# Nanobody mutations at the HypA interface

The target was hydrogenase maturation factor HypA from a Clostridia bacterium, a member of a protein family that helps deliver nickel to hydrogenases. Its site consisted mainly of a helix face and the edge of a neighbouring strand.

Target sequence: MHELALAQEMLVILNEEAARHRLKKVTGITLEVGVLANVVPEALSFAFEALTGDTIFEGATLVLHKIPVKAVCQDCGESYTALQIPFFCPQCKSNKASILAGTELHIVNLMGEAHDDY

Starting binder, a 126-residue nanobody: QVQLVESGGGSVQAGGSLRLSCAASGNTSSIAIMGWFRQAPGKEREGVAALITSDGSTYYADSVKGRFTVSLDNAKNTVYLQMNSLKPEDTALYYCAALEPRPLGDGDYEYGPAYWGQGTQVTVSA

Computed backbone of the complex, before any changes:
């Protein structure tokens, strides 16, 4: 459910980006996905297969690039990164943090074939 | 490499039931999700149901919820689609699909394209 709704929203953006670059076929899509975005990669990928049949995105490879958490400890002020959940401040072991990065879901790159027309 | 072979399609009257099977063969240990798609003549392909192999989580199109059930037999590497209360609008060519993530060497994975079966026809008469 969550991943299908995400794929639907992202497909709108993907269509706009492909049109802007005059692509007739998309063969690769690269996304940035934050550790905290709560995305199940397999489900998102399968949702794209469901939505992209008979489109310029059919058969495209999907790469999900993970973006680490960037956080500031609320107890001691230490800035740190984390690559997975759960995570804790390396200085004081607090689980209280202000999140600066790690919630992303962005299109980074499209690979494809441009229109060979004029 | 993975090969998918569907079976179990056929003709039924509205209100009837069918069970589709999709047997996976080859190097199946890395398949992460399997599921069913369908395409009626003159229409776009749509997702029907899917199952994540690691935890058994299932996903369904709204049009089939409560009527269709996807399941997996790990021992046979076979995914099933139990189709109950069939309607004429369920008439379509049904395809099995599977996704195998590929590692990129930095902890990230590449997904797709899916492996596809050849399809099995389901026809529901009014």
């Amino acid at each position: 459910m969550h991943e299908l709704a995400l794929a639907q929203e992202m497909l709108v953006i993907l269509n706009e980006e492909a049109a802007r670059h005059r692509l007739k076929k998309v063969t690769g899509i690269t996304l940035e996905v934050g550790v905290l975005a709560n995305v199940v990669p397999e489900a998102l990928s399968f949702a794209f297969e469901a939505l992209t049949g008979d489109t310029i995105f059919e058969g495209a490879t999907l790469v999900l690039h993970k973006i680490p958490v960037k956080a500031v400890c609320q107890d001691c002020g230490e800035s740190y990164t984390a690559l997975q959940i759960p995570f804790f401040c390396p200085q004081c072991k607090s689980n209280k943090a202000s999140i600066l990065a790690g919630t992303e879901l962005h299109i980074v790159n499209l690979m494809g074939e441009a229109h060979d027309d004029y | 490499q993975v090969q998918l072979v569907e079976s179990g399609g056929g003709s039924v009257q509205a209100g009837g039931s069918l069970r589709l099977s999709c047997a996976a063969s080859g190097n199946t240990s890395s398949i992460a999700i399997m599921g069913w798609f369908r395409q009626a003549p003159g229409k776009e392909r749509e997702g029907v149901a899917a199952l994540i192999t690691s935890d058994g989580s299932t996903y369904y199109a709204d049009s089939v919820k409560g009527r269709f059930t996807v399941s997996l037999d790990n021992a046979k590497n076979t995914v099933y689609l139990q189709m109950n209360s069939l309607k004429p609008e369920d008439t379509a060519l049904y395809y099995c699909a599977a996704l195998e993530p590929r590692p990129l060497g930095d902890g990230d994975y590449e997904y797709g394209p899916a492996y596809w079966g050849q399809g099995t026809q389901v026809t529901v008469s009014a």

All structures and binding changes described here were computed from predicted interfaces, and none was measured. Numbering is sequential along each chain and follows no antibody scheme.

At the start, binder Ile33, Phe37, Ala50, Ala97 and Leu99 surrounded Phe46 on the target helix. The binder's third variable loop, CDR3, ran along the target strand from Thr61 to Lys66. Each step mutated the working design, meaning the best binder up to that point.

## Step 1: Ala32Ile + Tyr111Arg + Ala114Phe

Compared with the starting design, this binder showed a large loss of predicted affinity. Binder Ala32 had touched target Glu42, and binder Ala114 target Glu49. Binder Tyr111 had bridged helix and strand, lying against target Pro41, Glu42, Ser45 and Leu64. The variant could not be placed reliably. Losing the aromatic bridge was a plausible cause, though the mutations were not separated, and all were dropped.

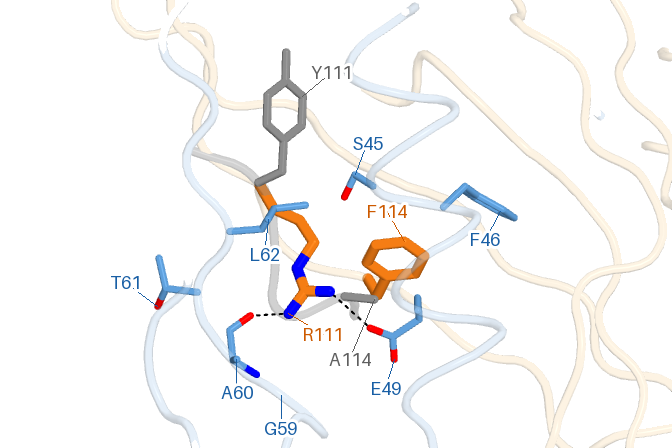
Tyr111Arg and Ala114Phe near target Ser45, Phe46, Glu49 and Leu62, with old side chains gray, new ones orange and target residues blue. The close-ups each come from a single predicted structure, whose polar contacts are dashed; the discussion ignores those that don't recur across predictions.

## Step 2: Ile33Val + Pro113Ser

The prediction for this pair was a major setback. Binder Ile33 had rested on target Glu42 and Phe46, and binder Pro113 on target Gly59. No dependable binding arrangement emerged. Valine may have covered the helix less well, or serine may have loosened a loop that proline had stiffened.

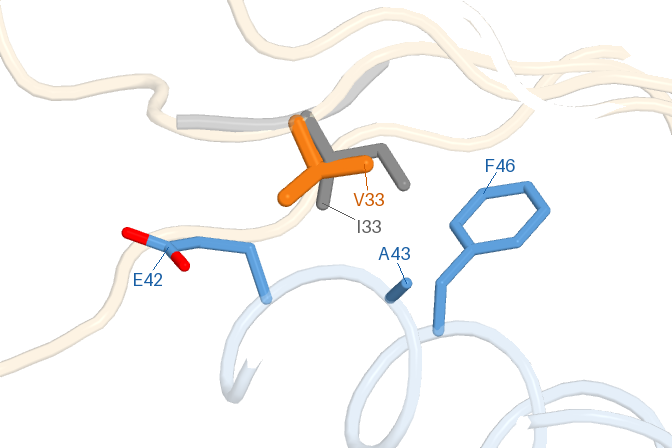
Ile33Val beside target Glu42, Ala43 and Phe46.

## Step 3: Ala114Arg

Once Ala114Arg was in the sequence, computed affinity was far lower. The alanine had sat against target Glu49 and hydrogen-bonded to it through the backbone. Arginine could in principle have formed a salt bridge, but the binder's position became uncertain, suggesting too little room for a long side chain.

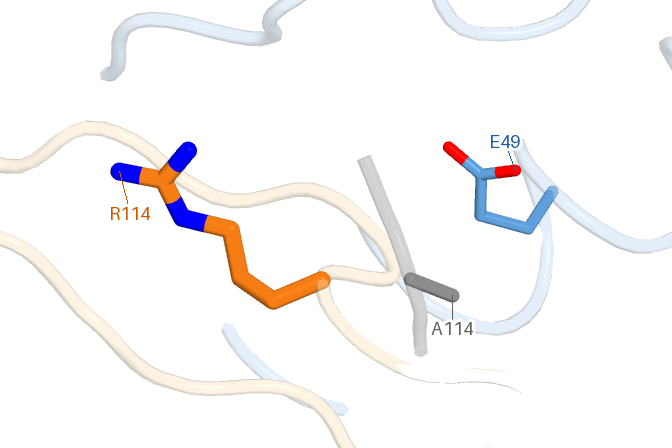
Ala114Arg beside target Glu49.

## Step 4: Gly35Val + Leu104Met

This variant seemed, in the model, to bind much less strongly than the working design. Binder Gly35 had grazed target Phe46, while binder Leu104 had leaned on target Val63. A branched valine might have crowded the space for the phenylalanine ring, but there was no reliable complex to confirm it. The starting design remained in use.

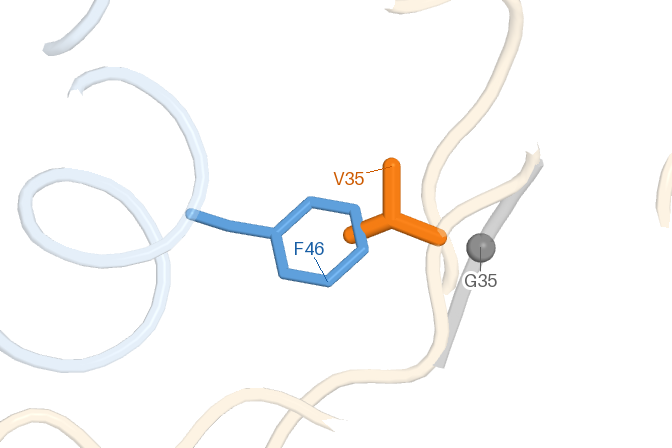
Gly35Val near target Phe46, with the variant overlaid on the earlier design's pose.

## Step 5: Tyr59Phe + Leu99Ile

Relative to the working design, the binder carrying this pair gained predicted affinity. Binder Phe59, lacking the tyrosine hydroxyl, kept the contact with target Ala43 and also reached target Met1. Binder Ile99 lay against target Ser45 and Phe46, as leucine had.

Elsewhere, hydrogen bonds appeared from binder Arg45 to the backbone of target Glu49, and between binder Glu110 and target Thr61. These conservative changes may have let the interface settle more closely, although neither could be credited alone. Both were carried forward.

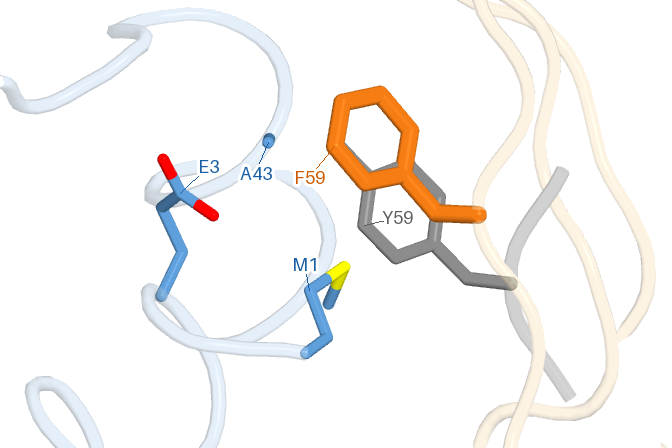
Tyr59Phe with target Met1, Glu3 and Ala43.

## Step 6: Gly112Ser + Pro113Met

The computed result was a severe setback. Binder Gly112 had only brushed target Ser45, Glu49 and Thr61, and binder Pro113 had met target Gly59. The variant had no trustworthy placement. Glycine permits unusual backbone angles and proline restricts them, so the original pair probably helped shape CDR3.

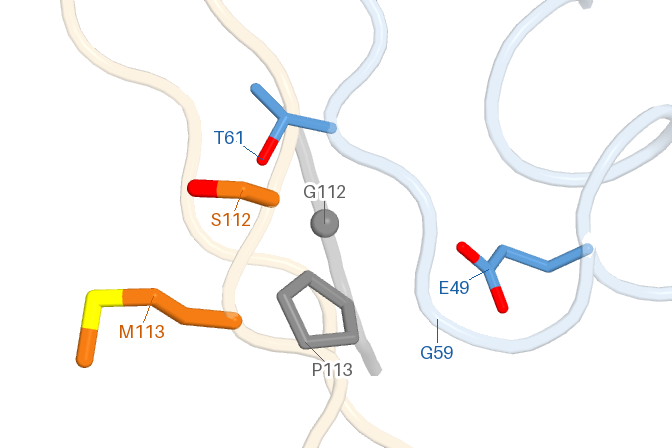
Gly112Ser and Pro113Met near target Glu49, Gly59 and Thr61.

## Step 7: Ile33Leu + Asp108Val

With these mutations in place, expected affinity was lower. Binder Leu33 still contacted target Glu42 and Phe46. Binder Val108 touched target His65 but could not make aspartate's hydrogen bond to it, and binder Ile52 lost contact with target Glu42. These losses may have outweighed a new backbone hydrogen bond between binder Tyr109 and target Leu64. The pair was set aside.

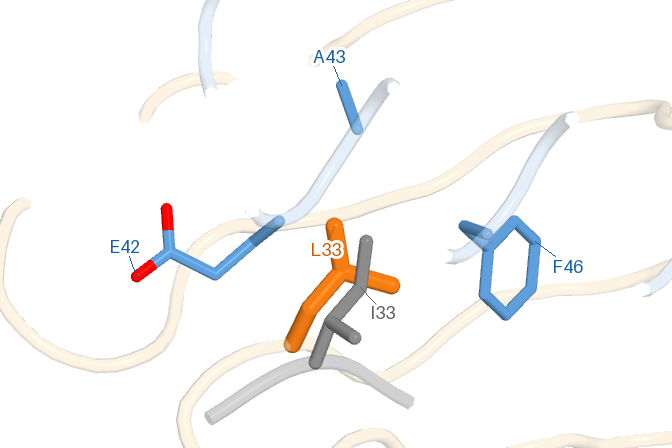
Ile33Leu alongside target Glu42, Ala43 and Phe46.

## Step 8: Gly107Leu

The Gly107Leu variant was predicted to bind far more weakly than the working design. The glycine had made no lasting contact with the target, and the leucine variant could not be positioned with confidence. The contacts did not explain the loss.

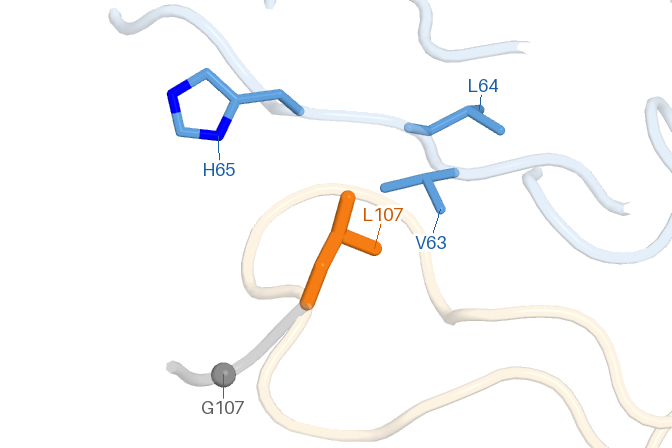
Gly107Leu superimposed on the earlier design's pose, near target Val63, Leu64 and His65.

## Step 9: Tyr109Trp + Glu110Arg

Against the working design, this binder showed a steep drop in modelled affinity. Binder Trp109 formed a backbone hydrogen bond with target Leu64, where tyrosine had only skimmed the strand. Binder Arg110 still touched target Thr61, but lost glutamate's hydrogen bond to it and the contact with target Val63. Either the charge reversal or the bulkier ring could have been responsible.

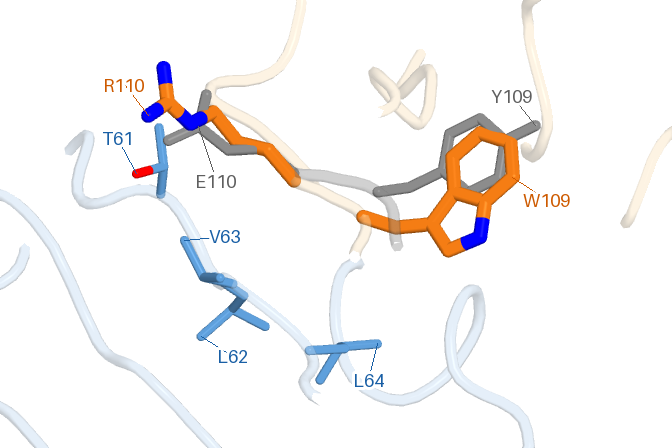
Tyr109Trp and Glu110Arg along target Thr61, Leu62, Val63 and Leu64.

## Step 10: Phe59Tyr + Glu100Arg + Gly107Leu

Taken together, these mutations were a predicted improvement. The restored binder Tyr59 kept the contacts with target Met1 and Ala43, and binder position 100 had no persistent contact before or after. Binder Leu107, unlike glycine, formed a backbone hydrogen bond with target Lys66 and lay against target Lys66 and Pro68. Binder Tyr109 also paired its backbone with target Leu64.

Longer pairing along the strand was a plausible source of the gain. However, Gly107Leu alone had fared much worse in step 8, so any benefit from it apparently depended on one or both accompanying mutations. The triple variant became the working design.

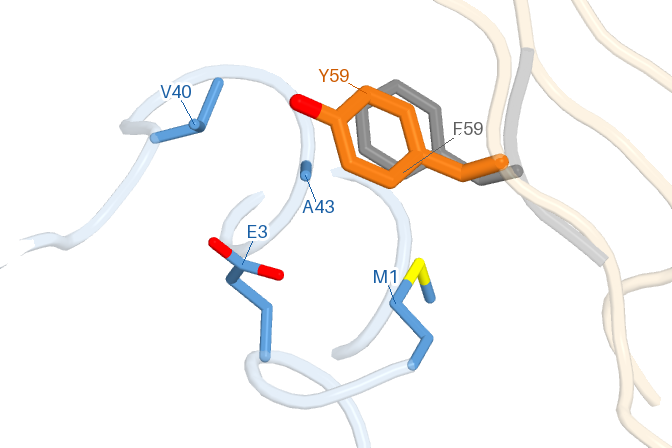
Phe59Tyr with target Met1, Glu3, Val40 and Ala43.

## Step 11: Asp108Met + Tyr111Ser

After this pair was introduced, predicted affinity fell sharply. Binder Asp108 had hydrogen-bonded to target His65, and binder Tyr111 had spanned the target's helix and strand. No well-defined complex remained. Methionine is a poor hydrogen-bond partner and serine cannot fill a ring's space, so both may have contributed.

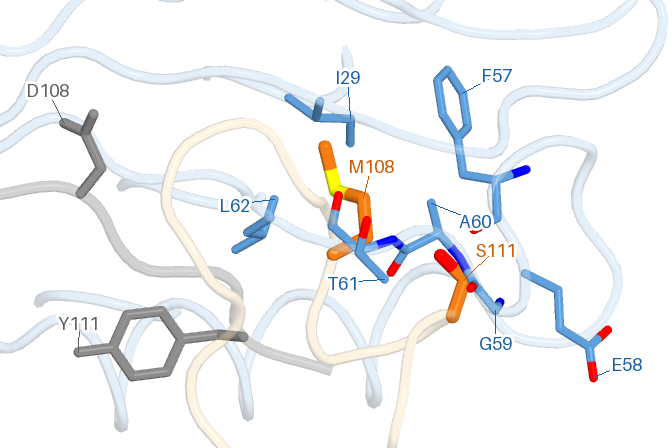
Asp108Met and Tyr111Ser overlaid on the earlier design's pose, with target Ile29 and Phe57 through Leu62.

## Step 12: Ala50Phe + Tyr109Val + Glu110Gln

By computation, this variant appeared to bind much less strongly than the working design. Binder Ala50 had touched target Phe46, while binder Tyr109 and Glu110 had hydrogen-bonded to target Leu64 and Thr61, respectively. The new contacts were unresolved. The added ring may have crowded target Phe46, or the other mutations may have unsettled the strand pairing.

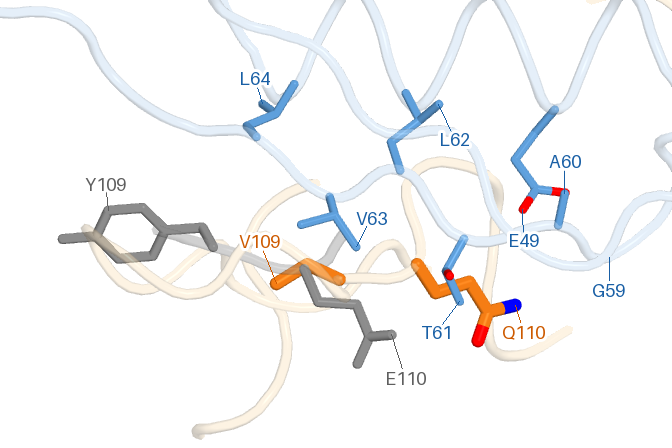
Tyr109Val and Glu110Gln placed on the earlier design's pose, near target Glu49 and Gly59 through Leu64.

## Step 13: Ile33Thr + Leu104Met + Ala114Leu

In comparison with the working design, this binder lost a great deal of predicted affinity. Binder Ile33 had contacted target Glu42 and Phe46, binder Leu104 target Val63, and binder Ala114 target Glu49. The variant lacked a reliable orientation. Polarity beside the target's aromatic ring was one possible cause, and extra bulk at binder position 114, as in step 3, was another.

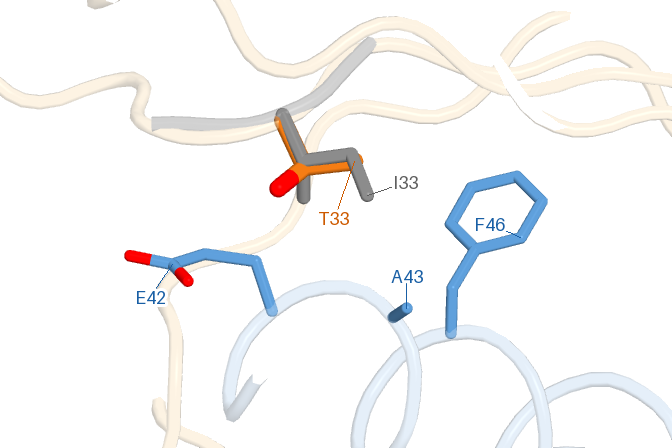
Ile33Thr mapped onto the earlier design's pose, beside target Glu42, Ala43 and Phe46.

## Step 14: Leu107Tyr + Asp108Glu + Tyr111Lys

This combination amounted to a large setback in the model. Binder Leu107 and Asp108 had held the target strand at Lys66 and His65, and binder Tyr111 had paired with the backbone of target Leu62. No convincing placement was found. As in steps 1 and 11, loss of the Tyr111 ring was a suspect but was not isolated.

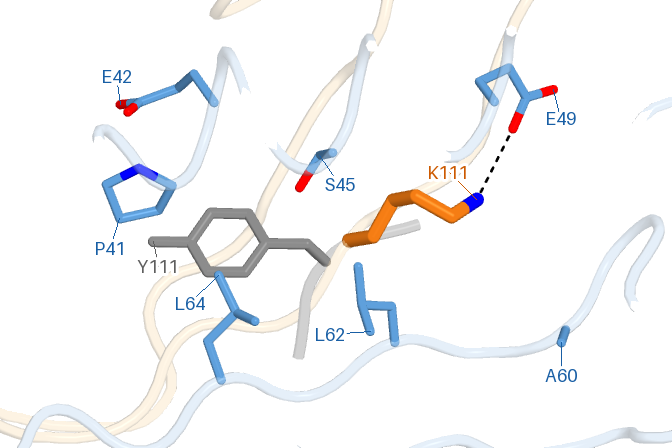
Tyr111Lys among target Pro41, Glu42, Ser45, Leu62 and Leu64.

## Step 15: Asp108Val

Once Asp108Val was present on its own, expected affinity was much lower. Aspartate had both touched and hydrogen-bonded to target His65, and without it the binding geometry was uncertain. This single mutation suggested that the short, polar side chain mattered. The loss had been milder in step 7, where the surrounding sequence differed.

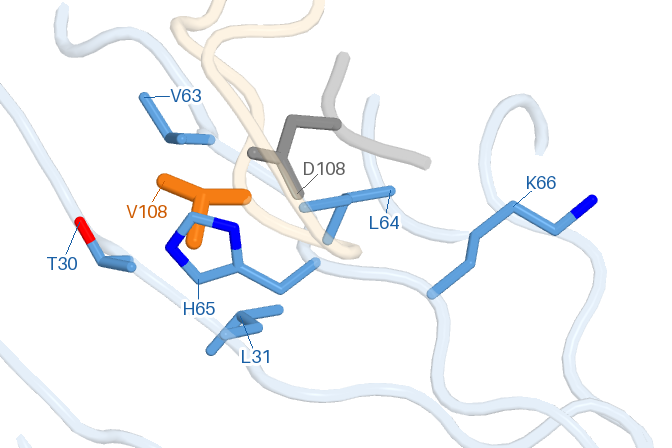
Asp108Val superimposed on the earlier design's pose, near target Val63, Leu64, His65 and Lys66.

## Step 16: Ile33Gly + Ala50Asn + Tyr59Gly

This variant looked far weaker than the working design in predicted binding. Binder Ile33 and Ala50 had flanked target Phe46, and binder Tyr59 had covered target Met1 and Ala43. The model settled on no clear arrangement, probably because the glycines and the polar asparagine stripped away much of the nonpolar surface facing the helix.

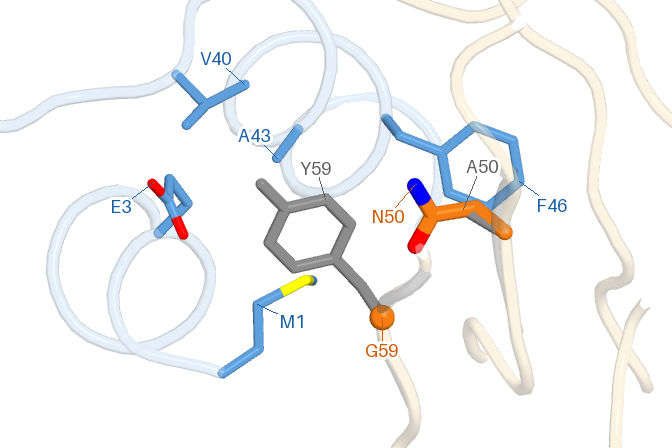
Ala50Asn and Tyr59Gly overlaid on the earlier design's pose, with target Met1, Ala43 and Phe46.

## Step 17: Pro101Glu

Compared with the working design, the binder carrying Pro101Glu showed a gain in predicted affinity. The proline had made no stable target contact. The new glutamate lay near target Glu42, where like charges would normally repel, and binder Glu110 lost its hydrogen bond to target Thr61. The contacts therefore did not account for the gain, though removing proline may have relaxed the loop. The mutation was kept.

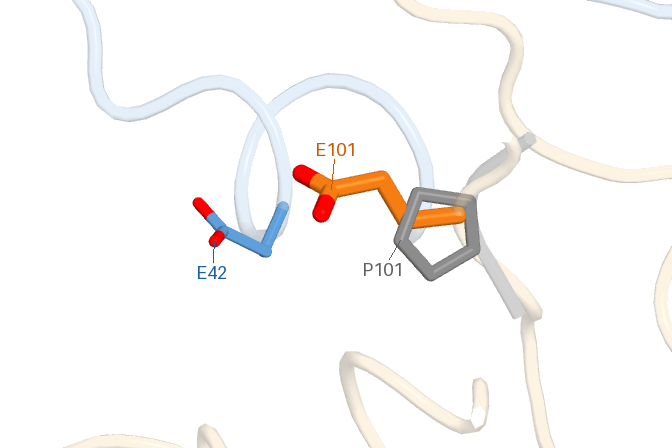
Pro101Glu near target Glu42.

## Leu99Ile + Glu100Arg + Pro101Glu + Gly107Leu

The best design overall came from step 17 and carried these four mutations, with binder position 59 back at tyrosine. It was predicted to bind far better than the start, and its interface was modelled with confidence.

Final sequence: QVQLVESGGGSVQAGGSLRLSCAASGNTSSIAIMGWFRQAPGKEREGVAALITSDGSTYYADSVKGRFTVSLDNAKNTVYLQMNSLKPEDTALYYCAAIRERPLGDLDYEYGPAYWGQGTQVTVSA

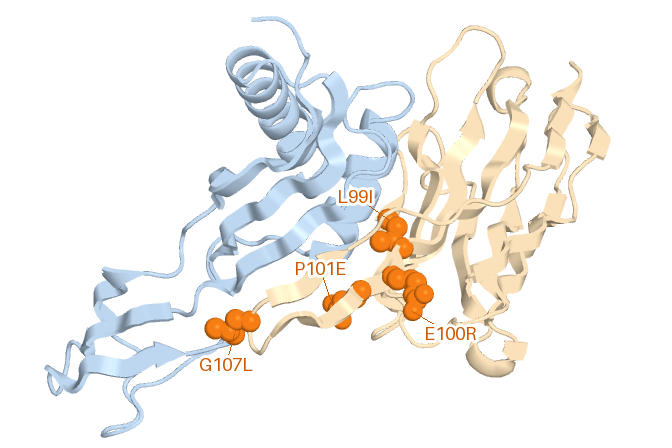
The whole final complex, with the target pale blue, the binder pale orange and side chains that differ from the start as orange spheres.

## What HypA wants from a binder

At the helix, the predictions favored a nonpolar cradle for target Phe46, formed by binder Ile33, Phe37, Ala50 and Ile99. They also favored an aromatic ring at binder position 59, over target Met1 and Ala43, and small residues at binder positions 35, 50 and 114.

At the strand, they favored backbone pairing from binder Leu107, Tyr109 and Tyr111 to target Lys66, Leu64 and Leu62. Binder Asp108 supplied a polar partner for target His65, binder Leu104 and Glu110 covered target Val63, and the binder's Tyr111 ring linked strand to helix. Leucine at binder position 107 was favored only in combination with other changes.

The clearest mutations to avoid, each predicted to be very costly alone, were Ala114Arg and Asp108Val. Variants replacing binder Ile33, Glu110, Tyr111, Gly112 or Pro113 also fared worse, although those positions were only changed alongside others.